Shaping a minibinder against a YgiT-type zinc finger protein

An exposed strand edge offers backbone hydrogen bonds, but water can satisfy them too. A binder has to pair with that edge while also covering nearby nonpolar surface and accommodating charged side chains. This is the problem posed by a site of strands and helices on a YgiT-type zinc finger domain-containing protein from Limnochorda pilosa. All structures and outcomes described here are computed predictions, not experimental measurements.

Target sequence: MRCRCGGEQTLIHRDVVRSTTTGEEVRVGHVPHLICTRCGRTVLTPEMDRRVADAVAFAAERGATVLA

Starting minibinder, 93 residues: GYMKINNFLVASLRLKDGGWRVFVSFFLEVEDEENPGYTYPKDVAVLVEISSPEEIVRKVLEALRKRDPEFYEFLMESKYREEVERVREAALQ

Predicted complex (target, then binder):
Amino acid sequence: MRCRCGGEQTLIHRDVVRSTTTGEEVRVGHVPHLICTRCGRTVLTPEMDRRVADAVAFAAERGATVLA
Amino acid sequence: GYMKINNFLVASLRLKDGGWRVFVSFFLEVEDEENPGYTYPKDVAVLVEISSPEEIVRKVLEALRKRDPEFYEFLMESKYREEVERVREAALQ
């Protein structure tokens, strides 16, 4: 995987903090990020971004426990 | 069936009453029994409310047992016990 700067990317895990629509903070742990070894740019993949958003919604809204 | 845990996430929310609501999602790769050699993705997720961090593993396992008994048995029979313990570490903040 390559950064826009041409550097190689590697995977790290970080916590992220998101706010709900009602202002509550949700901490999401163990989230993989791609970090550029050259410039330090850090991004989530679109897939992981969606999964984080779903997790926040479930934690805040008592989301379904239905098997995915 | 044969399965593999590719990743997991832990979302936690501090409740006004002093507890936490914790959502845990496991991202699995599962062997297709009807098509040997092929796998498909599967998510298994549970939501629990806890009063203390010490309750996380017990309540997650209790919820998993009800939610997906096959995945629960996989966890208990395999060496993935450490993955469940990492859920506590990911949620302790």
């Amino acid at each position: 995987m390559r950064c826009r700067c041409g550097g190689e990317q590697t995977l790290i895990h970080r916590d992220v903090v998101r706010s709900t629509t009602t202002g509550e903070e949700v901490r999401v742990g163990h989230v993989p990020h791609l970090i550029c070894t050259r410039c330090g740019r850090t991004v989530l993949t679109p897939e992981m971004d969606r999964r984080v958003a779903d997790a926040v919604a479930f934690a805040a809204e008592r989301g379904a426990t239905v098997l995915a | 069936g044969y399965m593999k845990i590719n990743n997991f996430l832990v979302a936690s929310l501090r409740l006004k009453d002093g507890g936490w609501r914790v959502f845990v999602s496991f991202f699995l790769e599962v062997e297709d029994e009807e098509n040997p050699g092929y796998t498909y993705p599967k998510d298994v997720a549970v939501l629990v409310e806890i009063s203390s961090p010490e309750e996380i593993v017990r309540k997650v396992l209790e919820a998993l047992r009800k939610r997906d008994p096959e995945f629960y048995e996989f966890l208990m029979e395999s060496k993935y016990r450490e993955e469940v313990e990492r859920v506590r570490e990911a949620a302790l903040q």

Initially, the binder's first strand makes backbone hydrogen bonds with target R27, G29 and H30, while its second and third strands face a target helix carrying R51, A55, F58 and A59. All mutations are in the binder. Each variant is compared with the parent sequence, meaning the best design so far.

Under L9K/L47I, predicted binding is far worse. In the parent, first-strand L9 rests against target V28 and R51, and third-strand L47 grazes target F58 and A59. The variant has no reliable placement on the target. Lysine may be a poor fit between a valine and another positive charge, though the two mutations are not separated.

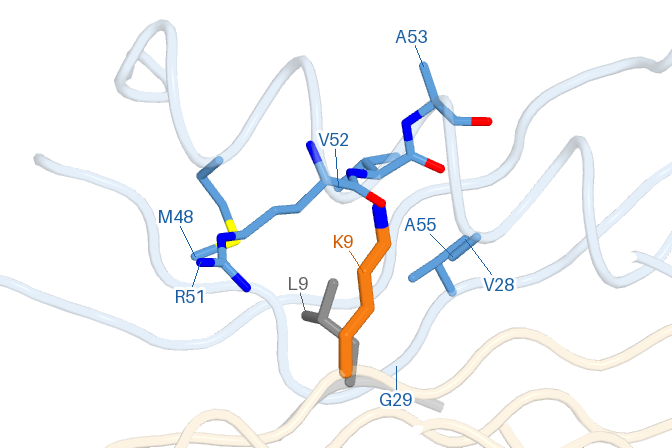
L9K laid onto the parent pose near target V28 and R51, with the old side chain gray, the new one orange and target residues blue. Dashes in these pictures mark polar contacts in a single prediction; a bond that most other predictions lack is treated as absent in the text.

V10T/A11M/S12V comes out as a large loss for modelled binding. Binder V10 and S12 pair through their backbones with target G29 and R27, and A11 touches target A55. No dependable complex emerges afterward. Methionine could crowd the space that alanine occupies, but all three mutations alter the same paired strand.

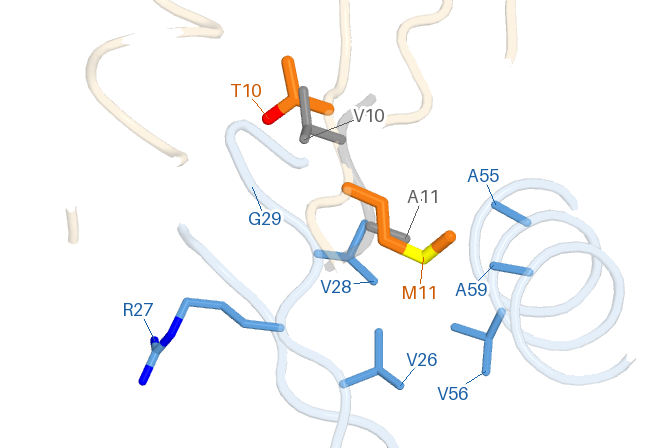
A11M and V10T near target V28, G29 and A55.

For F8L/A11K/F23K, the predicted verdict is strongly unfavorable. Binder F8 lies against target H30, A11 against target A55, and second-strand F23 against target A55 and F58. The variant's position is uncertain, plausibly because two lysines now face nonpolar surface, where shedding water is costly.

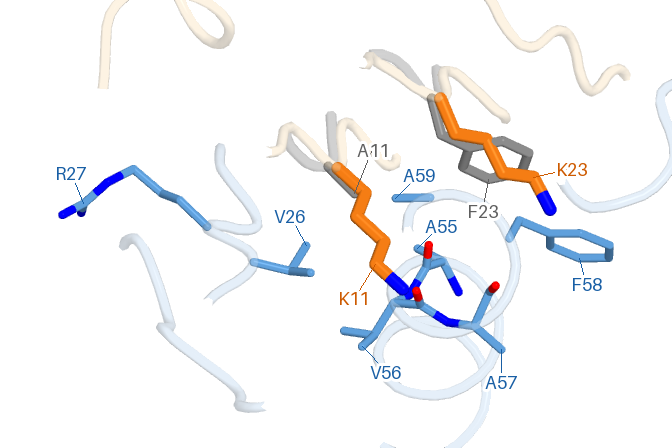
A11K and F23K laid onto the parent pose near target A55 and F58.

The predicted change in binding for N7D/S12P is an increase. Binder N7 hydrogen-bonds to target H30, whereas D7 bonds to and rests against target H13, keeping contact with target P32. A carboxylate is a good acceptor for histidine. Proline lacks a backbone NH, and P12 gives up the pairing with target R27.

Elsewhere, binder V10, A11 and F27 gain contact with target G29, V28 and M48, respectively, while binder L13 leaves target E24 and V26. Neither mutation can take sole credit, and both enter the parent sequence.

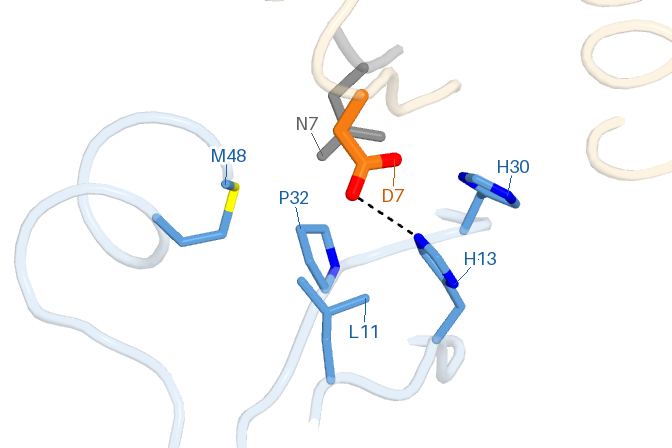
N7D near target H13, H30 and P32.

According to the model, F27M/D43G/R67F sharply decreases binding. In the parent, second-strand F27 covers target M48 and R51, and third-strand D43 forms a salt bridge with that arginine. R67, on the first helix, hydrogen-bonds to the backbone of target V66. These side-chain interactions are all altered at once, and no credible arrangement is found.

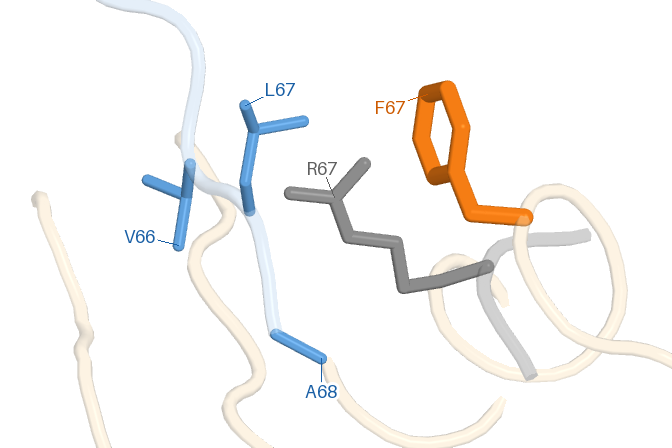
R67F laid onto the parent pose near target V66 and L67.

The F27M/A91I variant is predicted to bind much less well than the parent. Binder M27 still reaches target M48 and R51, but I91, on the third helix, loses alanine's backbone hydrogen bond to target R27. Binder L9 also parts from target V28. A flexible methionine may support the interface less well than a flat ring, although A91I could equally be responsible.

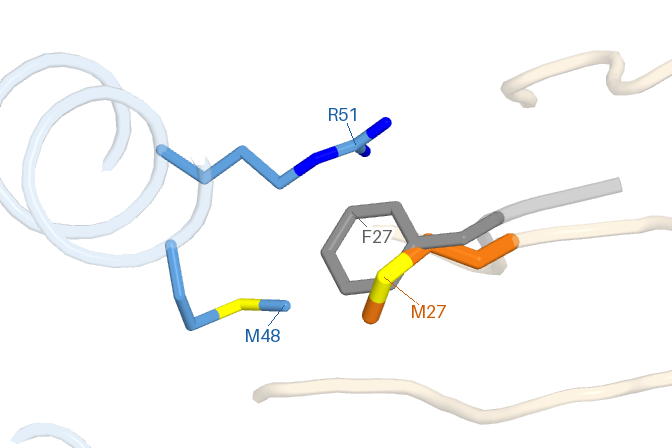
F27M beside target M48 and R51.

With L9V/A11P, binding is expected to be far weaker. Both binder residues touch target V28 in the parent, and the variant cannot be placed with confidence. Valine shortens the reach of position 9, while proline may distort the strand right beside the paired V10.

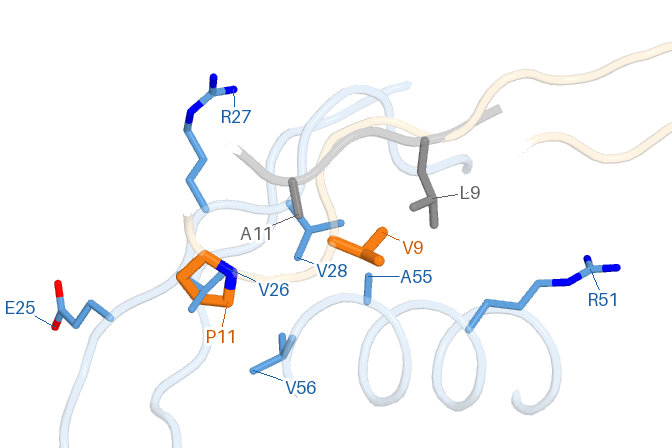
L9V and A11P laid onto the parent pose near target V28, R51 and A55.

V10T/D43Y registers as a heavy loss in predicted binding. Binder T10 keeps the backbone pairing with target G29 but loses valine's close packing there. Y43 leans on target R51 and A68, without the salt bridge. Binder L9 leaves target V28 and R51, and binder A90 loses a backbone hydrogen bond to target R27. New contacts from binder L13 to target E24 and A60 apparently do not compensate.

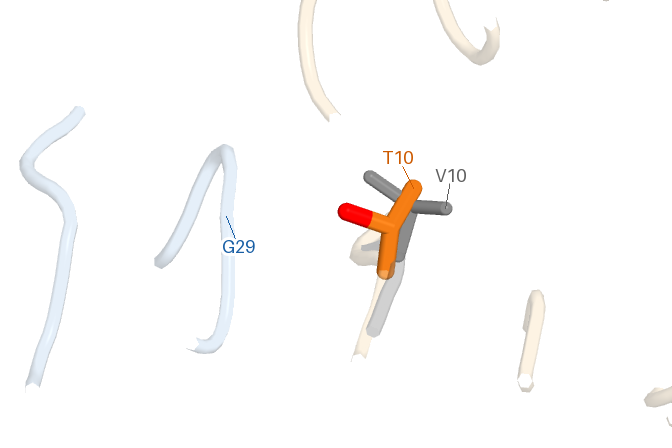
V10T beside target G29.

Looking at F8L/L9F, the computed verdict is very unfavorable. The binder adopts a different pose. L8 loses the backbone bond and ring contact with target H30 and only brushes target R51, while F9 trades target V28 for M48 and keeps R51. Moving the aromatic ring one position along may be incompatible with the original strand pairing.

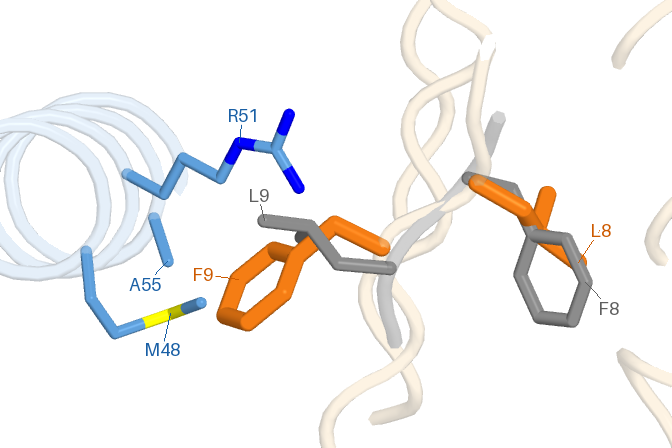
L9F and F8L near target M48, R51 and A55, with the old binder laid onto the new pose.

For D7H/V10T/D43E, the model reports a steep decrease in binding. It finds no trustworthy replacement for the parent's arrangement, with binder D7 at target H13, V10 at target G29 and D43 at target R51. Glutamate preserves charge but changes reach, and histidine removes a carboxylate. Every variant so far containing V10T fares badly, though it never appears alone.

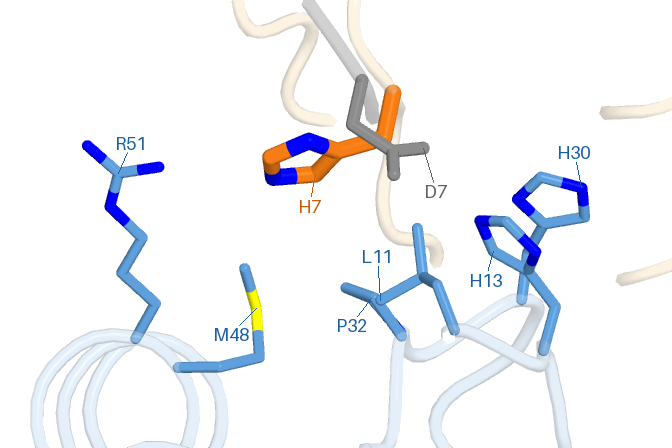
D7H near target H13, H30 and P32.

In the prediction, A45G/L47Q greatly reduces binding. These third-strand residues only skim the target, A45 at target V66 and L47 around target F58, A59, A64 and V66. Such light contacts hardly explain why the variant has no settled pose. Glycine may loosen the binder's sheet, and glutamine brings a polar group to a nonpolar patch.

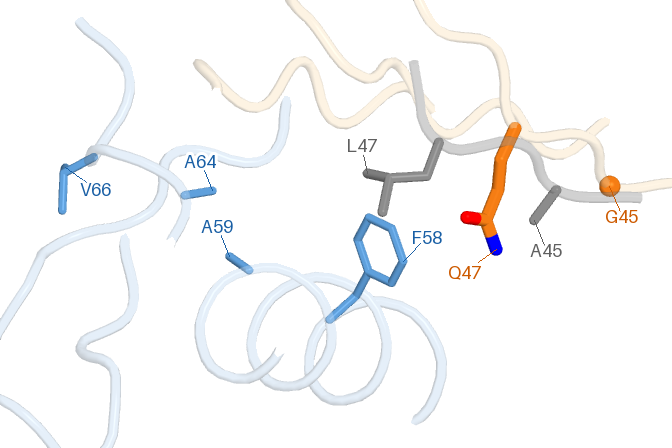
L47Q and A45G near target F58, A59, A64 and V66.

The L9I/Y38E variant looks like a better binder than the parent in the model. Binder I9 keeps target V28 and R51 and adds target V31, while binder A90 loses contact with target H30. Isoleucine retains leucine's size and has a branching pattern that suits strands, which may improve the fit. Loop position 38 has no persistent target contact either way, but an indirect contribution remains possible. Both mutations are carried forward.

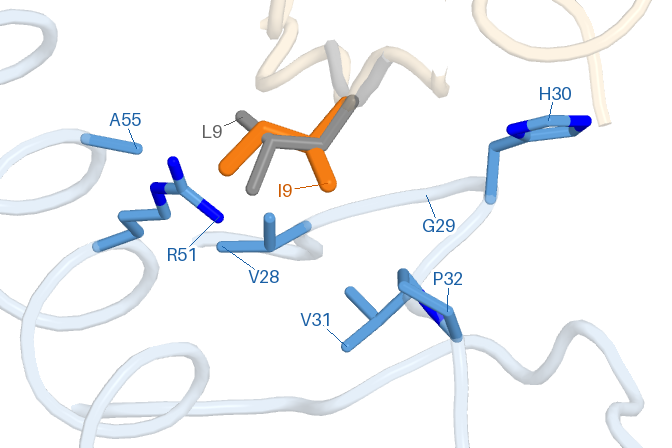
L9I among target V28, V31 and R51.

Under D7V/A11S/R21F, computed binding is much worse. In the current parent, D7 hydrogen-bonds to both target H13 and H30, A11 nestles against target V28 and A55, and second-strand R21 bonds to the backbone of target A59. Valine and phenylalanine side chains cannot make those bonds, and serine adds polarity at a nonpolar contact. The resulting complex is poorly defined.

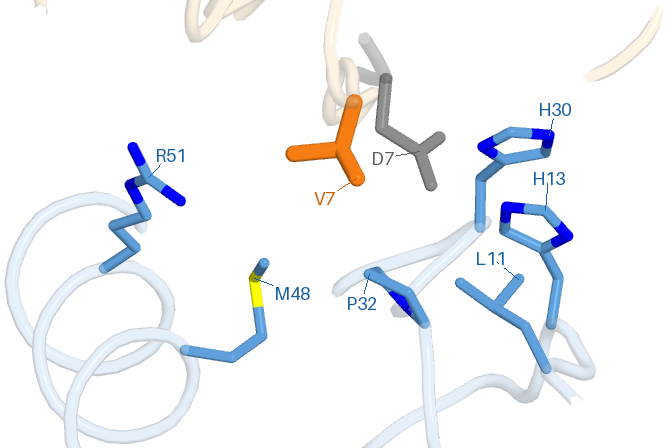
D7V laid onto the parent pose near target H13, H30 and P32.

D7N/F23Y/R67E amounts to a major predicted loss for binding. Asparagine removes the charge beside target H13 and H30, and tyrosine adds a hydroxyl near target A55 and F58. Glutamate cannot donate arginine's hydrogen bonds to the backbone of target V66 and L67. No convincing pose results. Since the starting design accommodates N7, that reversion alone is a doubtful explanation.

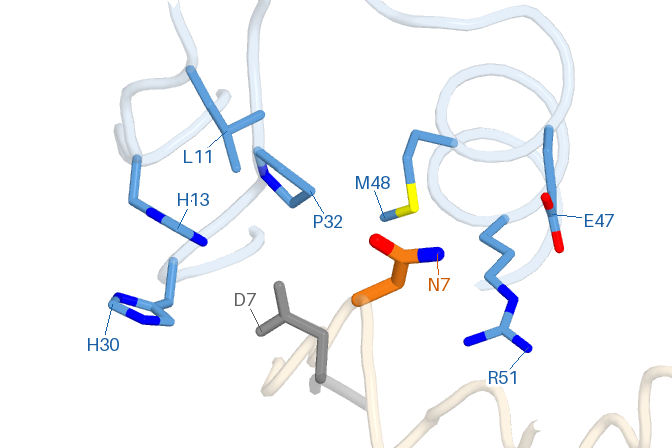
D7N near target H13, H30 and P32.

The modelled verdict on V10A/V44A is decidedly unfavorable. Binder A10 still pairs with target G29 but no longer packs against it, and third-strand A44 loses a faint contact with target L67 and A68. Binder F8 loses its backbone bond to target H30, and binder R21 lets go of target A59. These distant changes suggest that the valines help hold the sheet in shape.

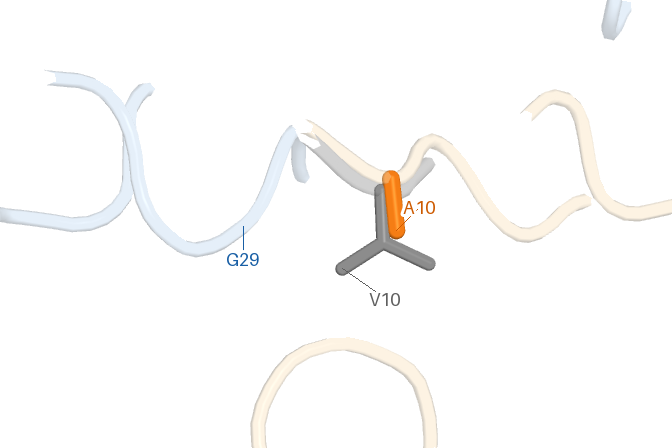
V10A beside target G29.

The expected change in binding for L13V/F27M/V46I is a large decrease. In the parent, L13 touches target A59, F27 touches target M48 and R51, and V46 lies lightly against target V66. The variant's placement is unresolved. Valine may fall short at position 13, and F27M again accompanies a loss without being tested by itself.

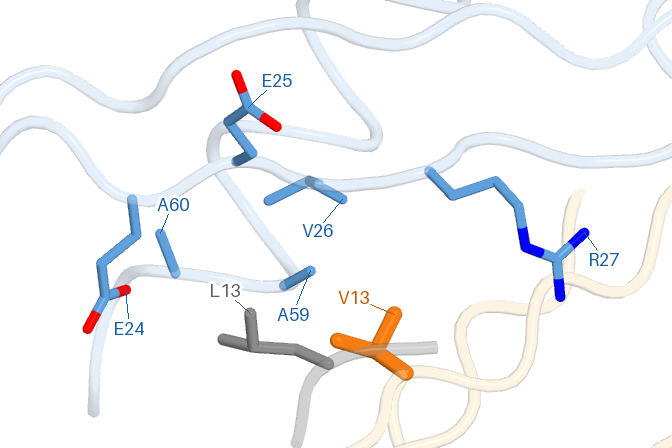
L13V laid onto the parent pose near target V26, A59 and A60.

According to the model, R67I/R86G leaves binding about the same. Binder I67 gives up the backbone hydrogen bonds to target V66 and L67 and the contacts with target V66 and A68. Third-helix position 86 has no lasting target contact before or after. The interactions of R67 thus appear dispensable, and the parent is kept.

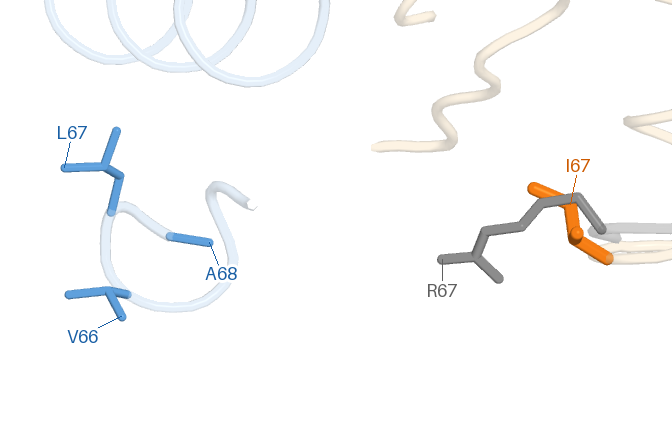
R67I near target V66, L67 and A68.

The A11P/R67Y variant is modelled as a far poorer binder than the parent. It changes the alanine against target V28 and A55 and the arginine beside target V66, and yields no reliable pose. Because losing R67 is tolerated in the preceding variant, proline in the paired strand is the likelier cause, although tyrosine's bulk is not ruled out.

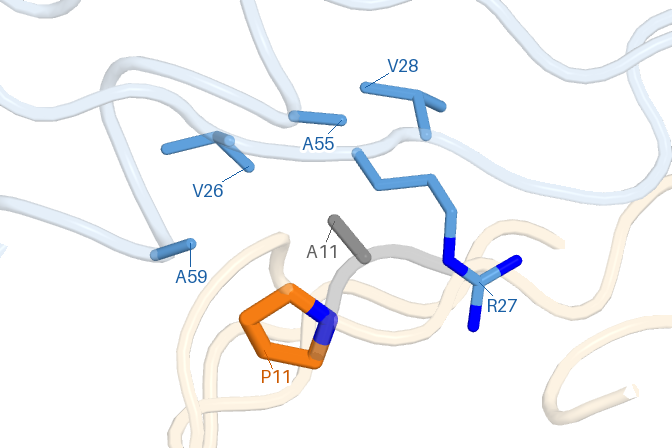
A11P laid onto the parent pose near target V28 and A55.

Under F23A/E83Y/R88L, predicted binding is better. Binder A23 touches target F58 and A59, where phenylalanine touches A55 and F58. On the third helix, Y83 hydrogen-bonds to and lies against target H30, a contact E83 lacks, while position 88 remains without a steady partner.

Binder I9 exchanges target R51 for V52, L13 gains target V26, and A45 gains target F58, while R67 loses its hydrogen bonds to the target backbone. A small residue at 23 may let the sheet settle closer, and tyrosine extends the interface, but their contributions are not separated. All three mutations are kept.

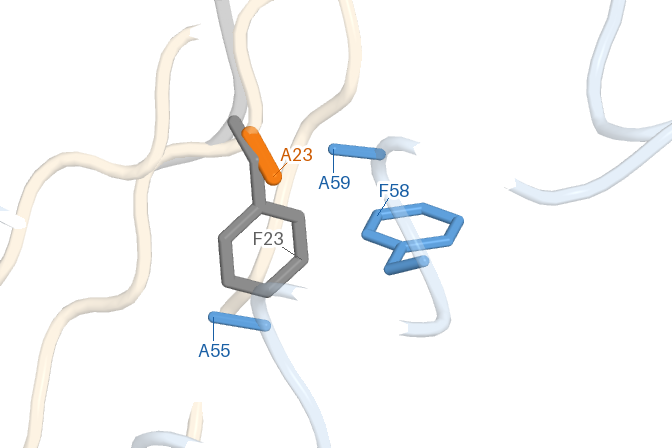
F23A near target A55, F58 and A59.

This variant is the best overall. It carries N7D, L9I, S12P, F23A, Y38E, E83Y and R88L, has a confidently modelled interface, and is predicted to bind far better than the starting design.

Final sequence: GYMKINDFIVAPLRLKDGGWRVAVSFFLEVEDEENPGETYPKDVAVLVEISSPEEIVRKVLEALRKRDPEFYEFLMESKYREYVERVLEAALQ

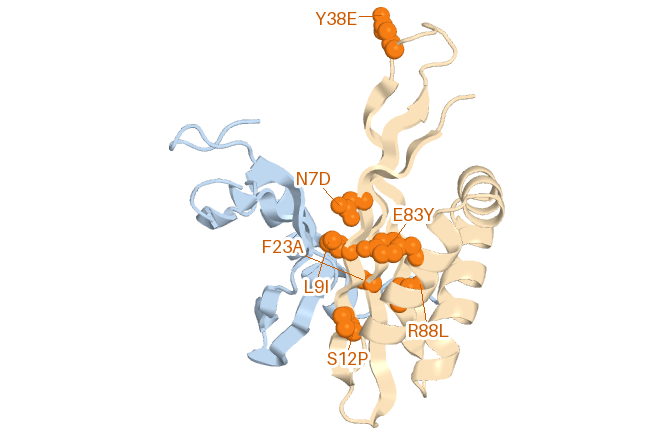
The final complex, with the target pale blue, the binder pale orange and side chains that differ from the start as orange spheres.

Against this target, the predictions favor a first strand that pairs through binder F8 and V10 with the backbone of target H30 and G29. Its side chains are best as isoleucine at 9, against target V28, V31 and V52, alanine at 11, against target V28 and A55, and leucine at 13, reaching target V26 and A59. Around the target histidines, they favor aspartate at binder 7 and a hydrogen-bonding aromatic at 83.

Along the target helix, the favored design keeps binder F27 against target M48 and R51, D43 in a salt bridge with target R51, and R21 bonded to the backbone of target A59. Nonpolar binder A23, A45 and L47 surround target F58.

The predictions disfavor variants with lysine at the nonpolar contacts, proline or bulk at 11, threonine or alanine at 10, or replacements for F8, F27 and D43. They tolerate losing the hydrogen bonds made by binder S12 and R67. Because every variant combines mutations, these preferences for individual positions remain inferences.